Mutating a minibinder against a GatB/YqeY domain

The surface this binder covers is a helical face near the N-terminus of a GatB/YqeY domain-containing protein from Paenisporosarcina. The binder is a helical miniprotein of 83 residues. All structures and outcomes here are computed, so "stronger" and "weaker" describe predictions rather than measurements.

Target sequence: MLKEKLKAEFKSAMRNKEVLKKGILTMIISNITTAEKEKGTELTEIEVLAIVQRELKQTKQALVEAEKAERQDNIDYGKEKIAIIESYLPQMMTADEIRALLVENGIGSGTNMGEAMKVIKPLVAGKADNALVSKTVKEVIA

Starting binder sequence: SREEILELLDEAMDFIMEGSSLPEAIIIQELLYDMADESPHAEIIREIVELIKEYYERGDEDAERLLEEIREKFEELKERASQ

Folding the sequences together gives this model.
């Protein structure tokens, strides 16, 4: 389960003195612990996944700000954080995999954007980056 | 495995003695609880967790005493786990 994977990764980061990874895992696991206290029970796998995905989203937003500011050190830091967080998620669908799924479900050139998103969103829920899905749909329906 | 348990105990002890932040200490407590669920040494592990909680709750007033008590319990656990 993802929570146990995160704890195992924290043990490894602690052992190997991986400061950045340890800090990221500390924040994620602390958020899980806080949510469990508020809920009164353990989080489900879906709830844990949502916390990790929210952290990824926030980190990607910080990278966008770093790119706007043209601060190379912050850009490099943001990219490293994203790579670490992504390594904890289930393998996300690639653009090619999303494209294949769209074709399998009859989405092609000329399909309405709203119709395409209505079809594909439930199929990729939790398995694909929302921005990549939107980009890939736009490419396929053009 | 027994070697992984002893290694984790040593790393956890180092983190506590170096003044780990409260969020890191909470994670270490969770790791120790997980270890207790899989260990014949569950009671002493839970005692260590309670001492760590007390250390972070009491602040500086009892800090040296609690750290020494935690260290002693870690050493006791390591000896039992080595048998």
């Amino acid at each position: 389960m993802l929570k146990e994977k995160l704890k195992a990764e924290f043990k490894s980061a602690m052992r190997n003195k991986e400061v950045l990874k340890k800090g990221i895992l500390t924040m994620i696991i602390s958020n899980i612990t806080t949510a469990e206290k508020e809920k009164g029970t353990e989080l489900t796998e879906i709830e844990v996944l949502a916390i990790v995905q929210r952290e990824l989203k926030q980190t990607k937003q910080a990278l966008v700000e770093a790119e706007k500011a043209e601060r190379q050190d912050n850009i490099d830091y943001g990219k490293e954080k994203i790579a670490i967080i992504e390594s904890y998620l289930p393998q996300m669908m690639t653009a090619d995999e999303i494209r294949a799924l769209l074709v399998e479900n009859g989405i092609g050139s000329g399909t309405n954007m709203g119709e395409a998103m209505k079809v594909i969103k439930p199929l990729v829920a939790g398995k694909a980056d929302n921005a990549l899905v939107s980009k890939t749909v736009k490419e396929v329906i053009a | 495995s027994r070697e992984e348990i002893l290694e984790l105990l040593d790393e956890a002890m180092d983190f506590i003695m170096e003044g780990s932040s409260l969020p890191e200490a909470i994670i270490i407590q969770e790791l120790l609880y997980d270890m207790a669920d899989e260990s014949p040494h569950a009671e002493i592990i839970r005692e260590i967790v309670e001492l760590i909680k007390e250390y972070y709750e009491r602040g500086d007033e009892d800090a040296e005493r609690l750290l020494e008590e935690i260290r002693e319990k870690f050493e006791e656990l390591k000896e039992r786990a080595s048998q």

Each trial mutates the running best and is compared with it. At first that is the starting binder, which the model cannot place reliably on the target, so its residues have no dependable contacts. Mutations always refer to the binder.

1. P23G replaces a rigid proline in the binder's second helix with glycine. Is this variant a weaker or stronger partner for the target? Prediction: weaker, it appears. Its placement stays uncertain, so contacts offer no explanation, though glycine's flexibility may unsettle the helix.

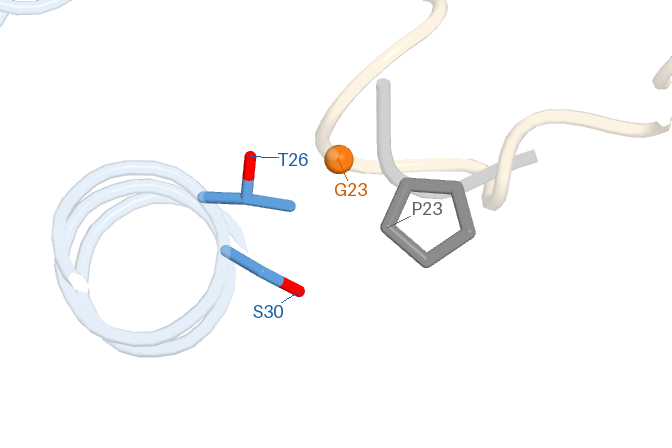
P23G near target Thr26 and Ser30, with the old side chain gray, the new one orange and target residues blue. The close-ups each come from a single predicted structure, whose polar contacts are dashed; only those that persist from model to model count as bonds in the text.

2. E11Q/E24L removes a negative charge from each of the first two helices. Does the pair improve, impair or maintain binding? Prediction: it likely impairs it. No reliable arrangement emerges, and the effects of the two mutations cannot be separated.

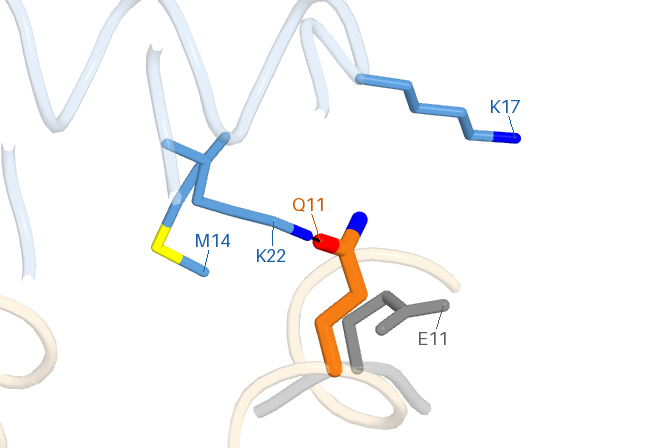
E11Q near target Met14, Lys17 and Lys22, with the old binder laid onto the new pose.

3. I27L moves the branch point of a hydrophobic side chain in the second helix. Would you expect it to loosen the binder's hold? Prediction: yes, it loosens. The complex remains ill defined, leaving no contacts to account for the decline.

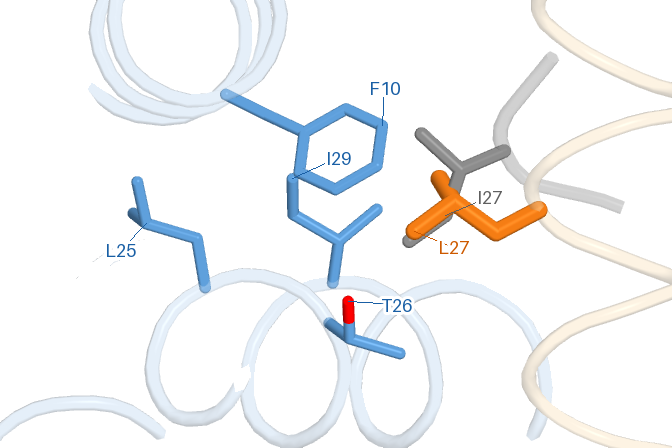
I27L beside target Phe10, Leu25, Thr26 and Ile29.

4. L31I makes the opposite exchange one turn further along. Does the variant lose or gain affinity relative to the running best? Prediction: neither. Ile31 is modelled against target Phe10 and Lys11, a plausible setting for an aliphatic group, but this brings no clear advantage and Leu31 stays.

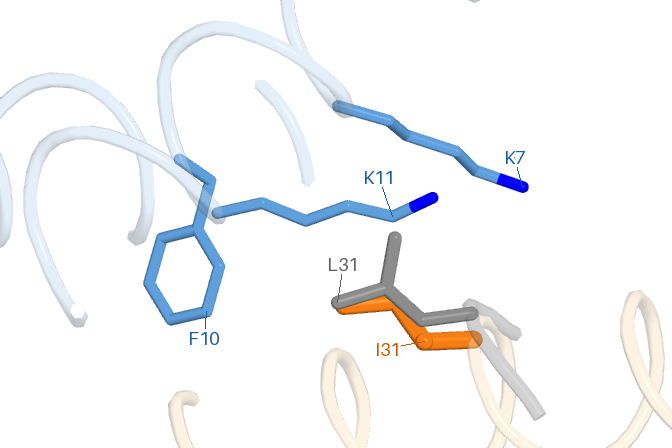
L31I beside target Lys7, Phe10 and Lys11.

5. L31H puts a polar ring in place of the same leucine. Is the result a weaker or stronger partner? Prediction: weaker. The binder finds no settled position. Since isoleucine is tolerated here, the site may prefer an aliphatic side chain.

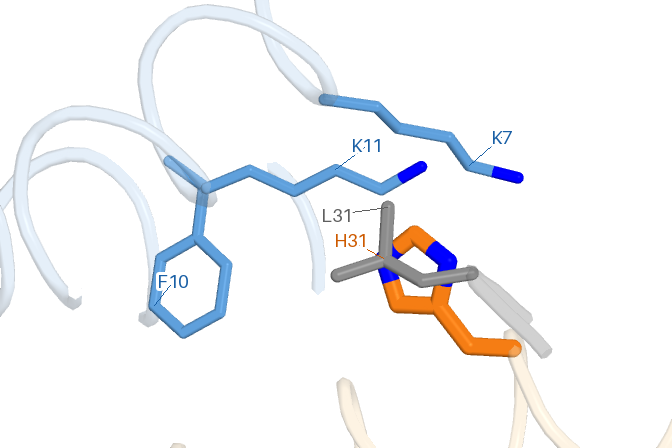
L31H beside target Lys7, Phe10 and Lys11.

6. E24G strips away a glutamate side chain early in the second helix. Estimate whether it improves, impairs or maintains binding. Prediction: likely impairs. There is still no trustworthy interface to inspect, although glycine generally makes helices less stable.

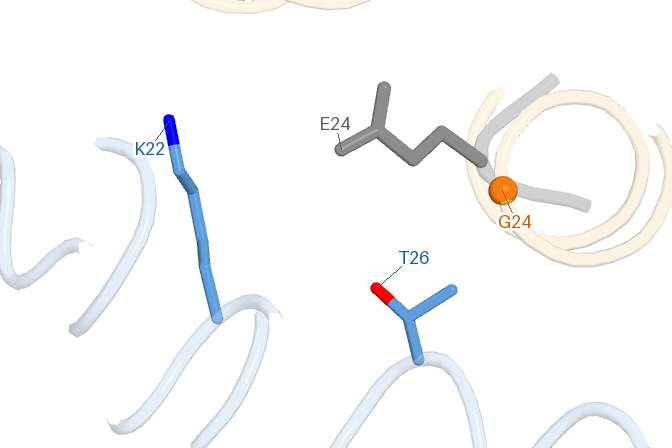
E24G near target Lys22 and Thr26.

7. E7Q/E24L neutralizes a glutamate in the first helix and makes position 24 hydrophobic. Would this loosen the hold? Prediction: yes, and the docking remains uncertain. Both variants carrying Leu24 fall behind, but neither tests it alone, and the starting binder remains the running best.

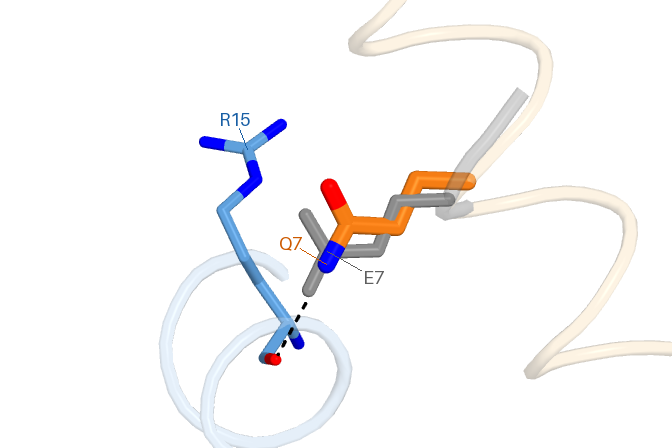
E7Q near target Arg15, with the old binder laid onto the new pose.

8. I27V shortens Ile27 by one carbon while keeping its branch next to the backbone. Does the variant lose or gain affinity? Prediction: it gains a great deal and becomes the running best. The complex is now well defined, with Val27 nestled among target Phe10, Thr26, Ile29 and Ser30. Given the result with leucine, the likely reason is a tight hollow where only the smaller side chain lets the helices sit close.

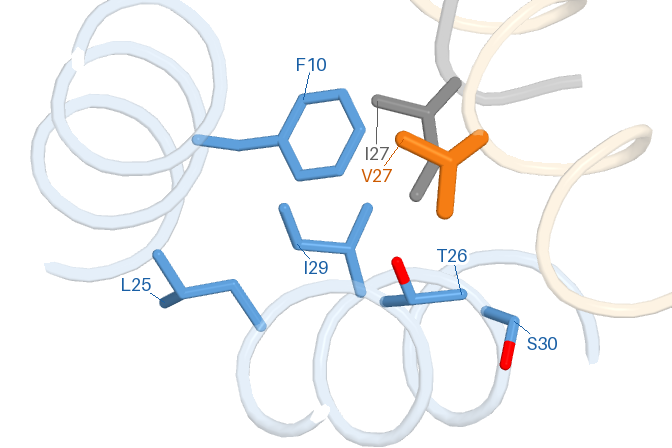
I27V among target Phe10, Leu25, Thr26, Ile29 and Ser30.

9. E30N replaces a second-helix glutamate that forms salt bridges with target Lys3 and Lys7, while lying near the like-charged target Glu36. Is the variant a weaker or stronger partner? Prediction: much weaker. The model can no longer place the binder reliably. Short, neutral asparagine cannot form those bridges, which probably matter more than any repulsion from Glu36.

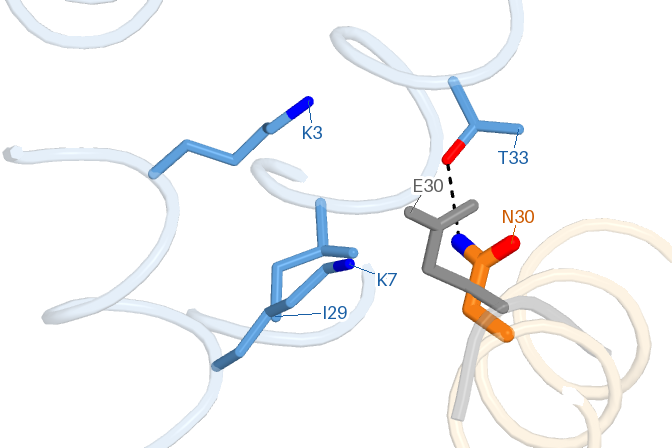
E30N near target Lys3, Lys7, Ile29 and Thr33.

10. E11F puts an aromatic ring where Glu11, in the first helix, rests against target Met14. Does it improve, impair or maintain binding? Prediction: it likely maintains it, and is not kept. Phe11 also touches Met14. Binder Glu7 gains a salt bridge to target Arg15 and binder Leu31 reaches target Lys7, while binder Leu8 leaves target Lys11, so the changes may offset one another.

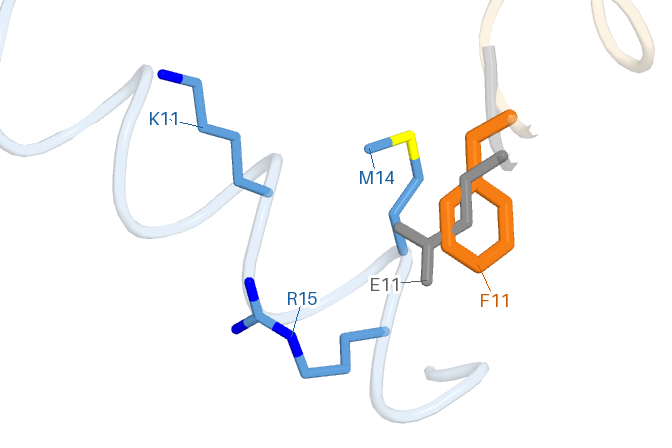
E11F beside target Lys11, Met14 and Arg15.

11. I26L/E30D reshapes the isoleucine lying against target Ser30 and Thr33, and shortens the glutamate paired with target Lys3 and Lys7. Would you expect a looser hold? Prediction: yes, far looser. The defined interface disappears. Aspartate keeps the charge but may not reach the lysines, although Leu26 could equally be responsible.

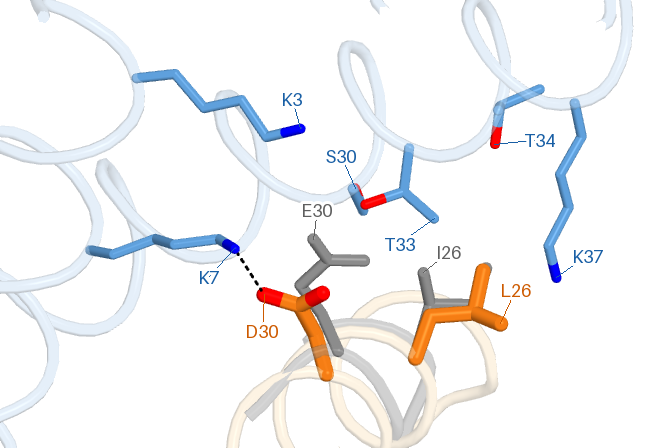
I26L/E30D near target Lys3, Lys7, Ser30, Thr33, Thr34 and Lys37.

12. L8F enlarges a first-helix leucine that touches target Lys11 and Met14. Can you tell whether affinity is lost or gained? Prediction: it is gained, and Phe8 is carried forward. The ring lies against Met14, and binder Leu31 meets target Lys7. In this model, binder Pro23 loses target Met27 and binder Glu30 loses its bridge to Lys3. Aromatic rings pair well with methionine, which may outweigh those losses.

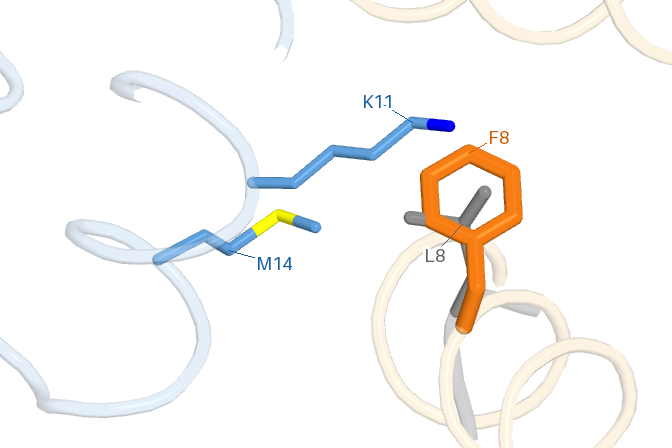
L8F beside target Lys11 and Met14.

13. I5T/E11D changes Ile5, which has no lasting contact with the target, and shortens Glu11, which now touches target Met14 and Arg15. Is this a weaker or stronger partner? Prediction: stronger, so both mutations are kept. Asp11 retains those contacts and adds a salt bridge to Arg15. Binder Glu7 also pairs with Arg15, and binder Phe15 meets Met14. Thr5 makes no steady contact, so better charge pairing is the likelier explanation, though neither mutation is tested alone.

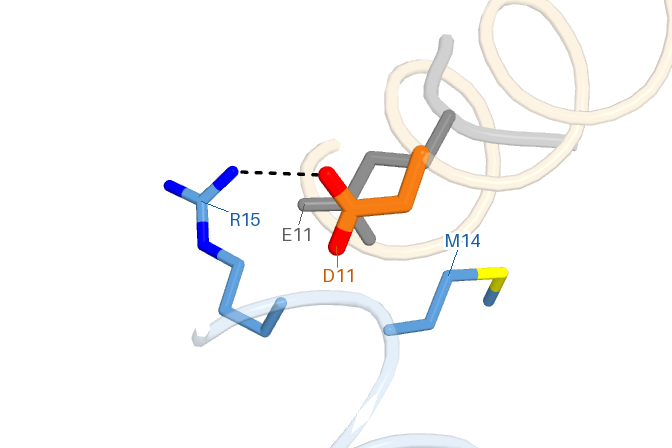
E11D beside target Met14 and Arg15.

14. R46Y replaces an arginine in the third helix that has no regular contact with the target. Estimate its effect on binding. Prediction: it likely maintains binding. Tyrosine is no more engaged, presumably because this position lies away from the interface, and Arg46 stays.

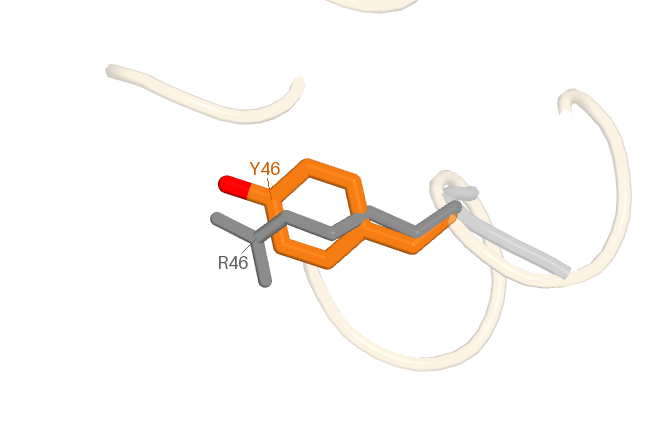
R46Y, with no target residue close enough to be drawn.

15. E24Q removes the charge from a glutamate resting against target Thr26, while keeping its length. Would this loosen the hold? Prediction: no, it tightens it, giving a new running best. Gln24 only grazes Thr26, and binder Ile28 leaves target Met14. However, binder Glu18 gains a salt bridge to target Lys22, while binder Pro23 and Val27 meet target Met27 and Ser30, respectively. The benefit seems indirect, perhaps from a small shift in how the binder sits.

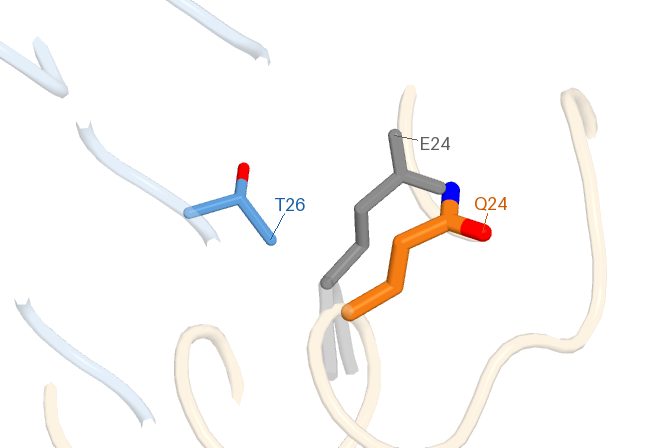
E24Q beside target Thr26.

16. D11A trims the aspartate that touches target Met14 and forms a salt bridge with target Arg15. Does the variant lose or gain affinity? Prediction: it loses heavily. Ala11 touches only Met14. Binder Glu7 loses its packing against Arg15, Phe15 leaves Met14, and Glu18 parts from target Lys22; renewed contacts by binder Gln24 and Ile28 do not compensate. Phenylalanine earlier matched glutamate here, so alanine may suffer from offering neither charge nor bulk.

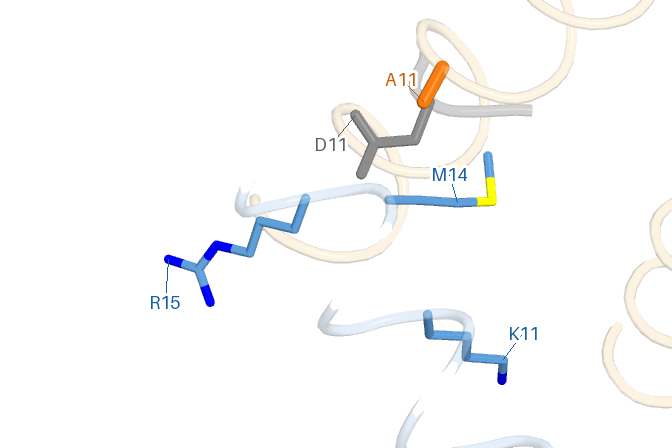
D11A near target Lys11, Met14 and Arg15.

17. F15I replaces a first-helix ring that spans target Phe10, Met14, Lys22 and Thr26. Is the variant a weaker or stronger partner? Prediction: apparently neither, and Phe15 stays. Ile15 reaches only Met14, and the salt bridges from binder Glu18 to Lys22 and from Glu30 to target Lys3 disappear. Binder Ile28 meets Phe10 and Gln24 settles against Thr26, so neighbors may cover what the ring vacates.

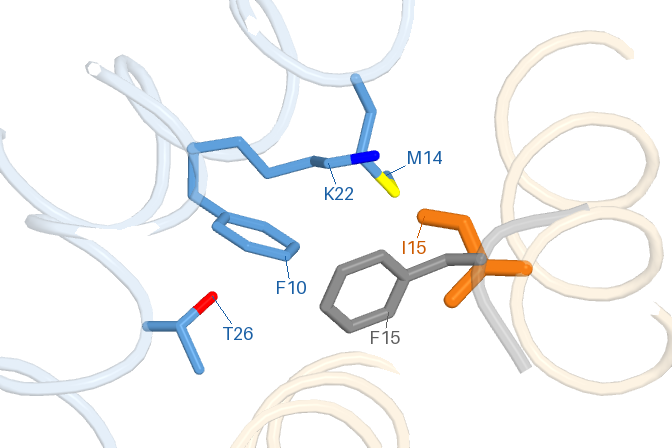
F15I among target Phe10, Met14, Lys22 and Thr26.

18. L31W enlarges the leucine seated against target Lys7, Phe10 and Lys11. Does it improve, impair or maintain binding? Prediction: it likely impairs it severely. The binder loses its defined position. Tryptophan is probably too bulky, consistent with a site that accepts leucine or isoleucine but disfavors histidine.

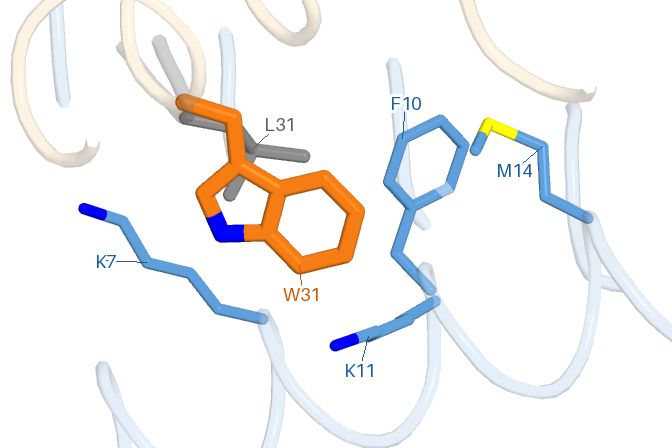
L31W near target Lys7, Phe10, Lys11 and Met14.

19. S21P/Q24E puts proline at a loop serine with no steady target contact, and restores the charge where Gln24 brushes target Thr26. Would you expect the hold to loosen? Prediction: yes, it loosens. Pro21 remains unengaged. Glu24 forms a salt bridge with target Lys22, but binder Glu18 loses its own. Binder Phe8 leaves target Met14 as Ile28 meets it, and binder Phe15 leaves target Phe10. The glutamates may compete for one lysine, though the proline could also contribute.

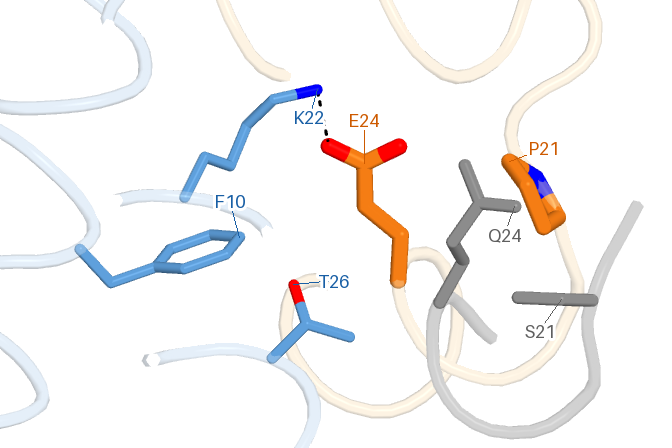
S21P/Q24E near target Phe10, Lys22 and Thr26.

The best design overall comes from trial 15 and carries I5T/L8F/E11D/E24Q/I27V. It has a confidently modelled interface and is predicted to bind far better than the starting binder.

Final binder sequence: SREETLEFLDDAMDFIMEGSSLPQAIVIQELLYDMADESPHAEIIREIVELIKEYYERGDEDAERLLEEIREKFEELKERASQ

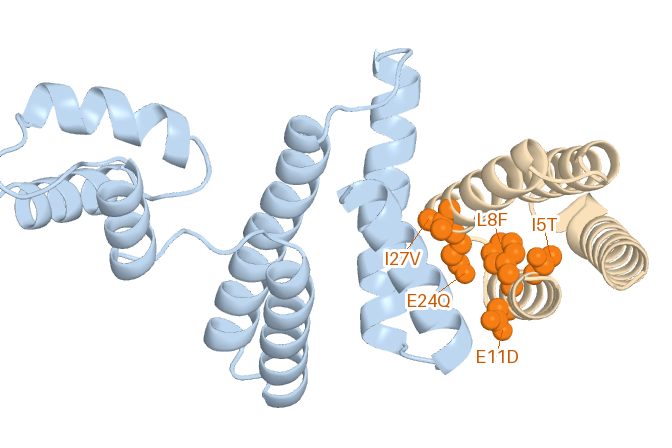
The final complex, with the target pale blue, the binder pale orange and side chains that differ from the start shown as orange spheres.

What does this target want from a binder? The predictions favor a closely fitted hydrophobic center around target Phe10 and Met14. Binder position 27 does best with a small valine, position 31 with a medium aliphatic side chain, and position 8 with phenylalanine. Phe15 covers a broad patch, though isoleucine serves about as well. Binder Pro23 and Ile26 extend the contact to target Met27, Ser30 and Thr33.

Around that center, the predictions favor acidic side chains facing the target's positive charges: binder Glu7 and Asp11 for Arg15, Glu18 for Lys22, and Glu30 for Lys3 and Lys7. Binder Asp34 also pairs with Lys7, although it lies near the like-charged target Glu4. More negative charge is not always favored, since position 24 does better with glutamine than glutamate.

The predictions argue against anything larger than valine at binder position 27, histidine or tryptophan at 31, glycine at 23 or 24, alanine at 11, and replacing Glu30 with a short, neutral side chain.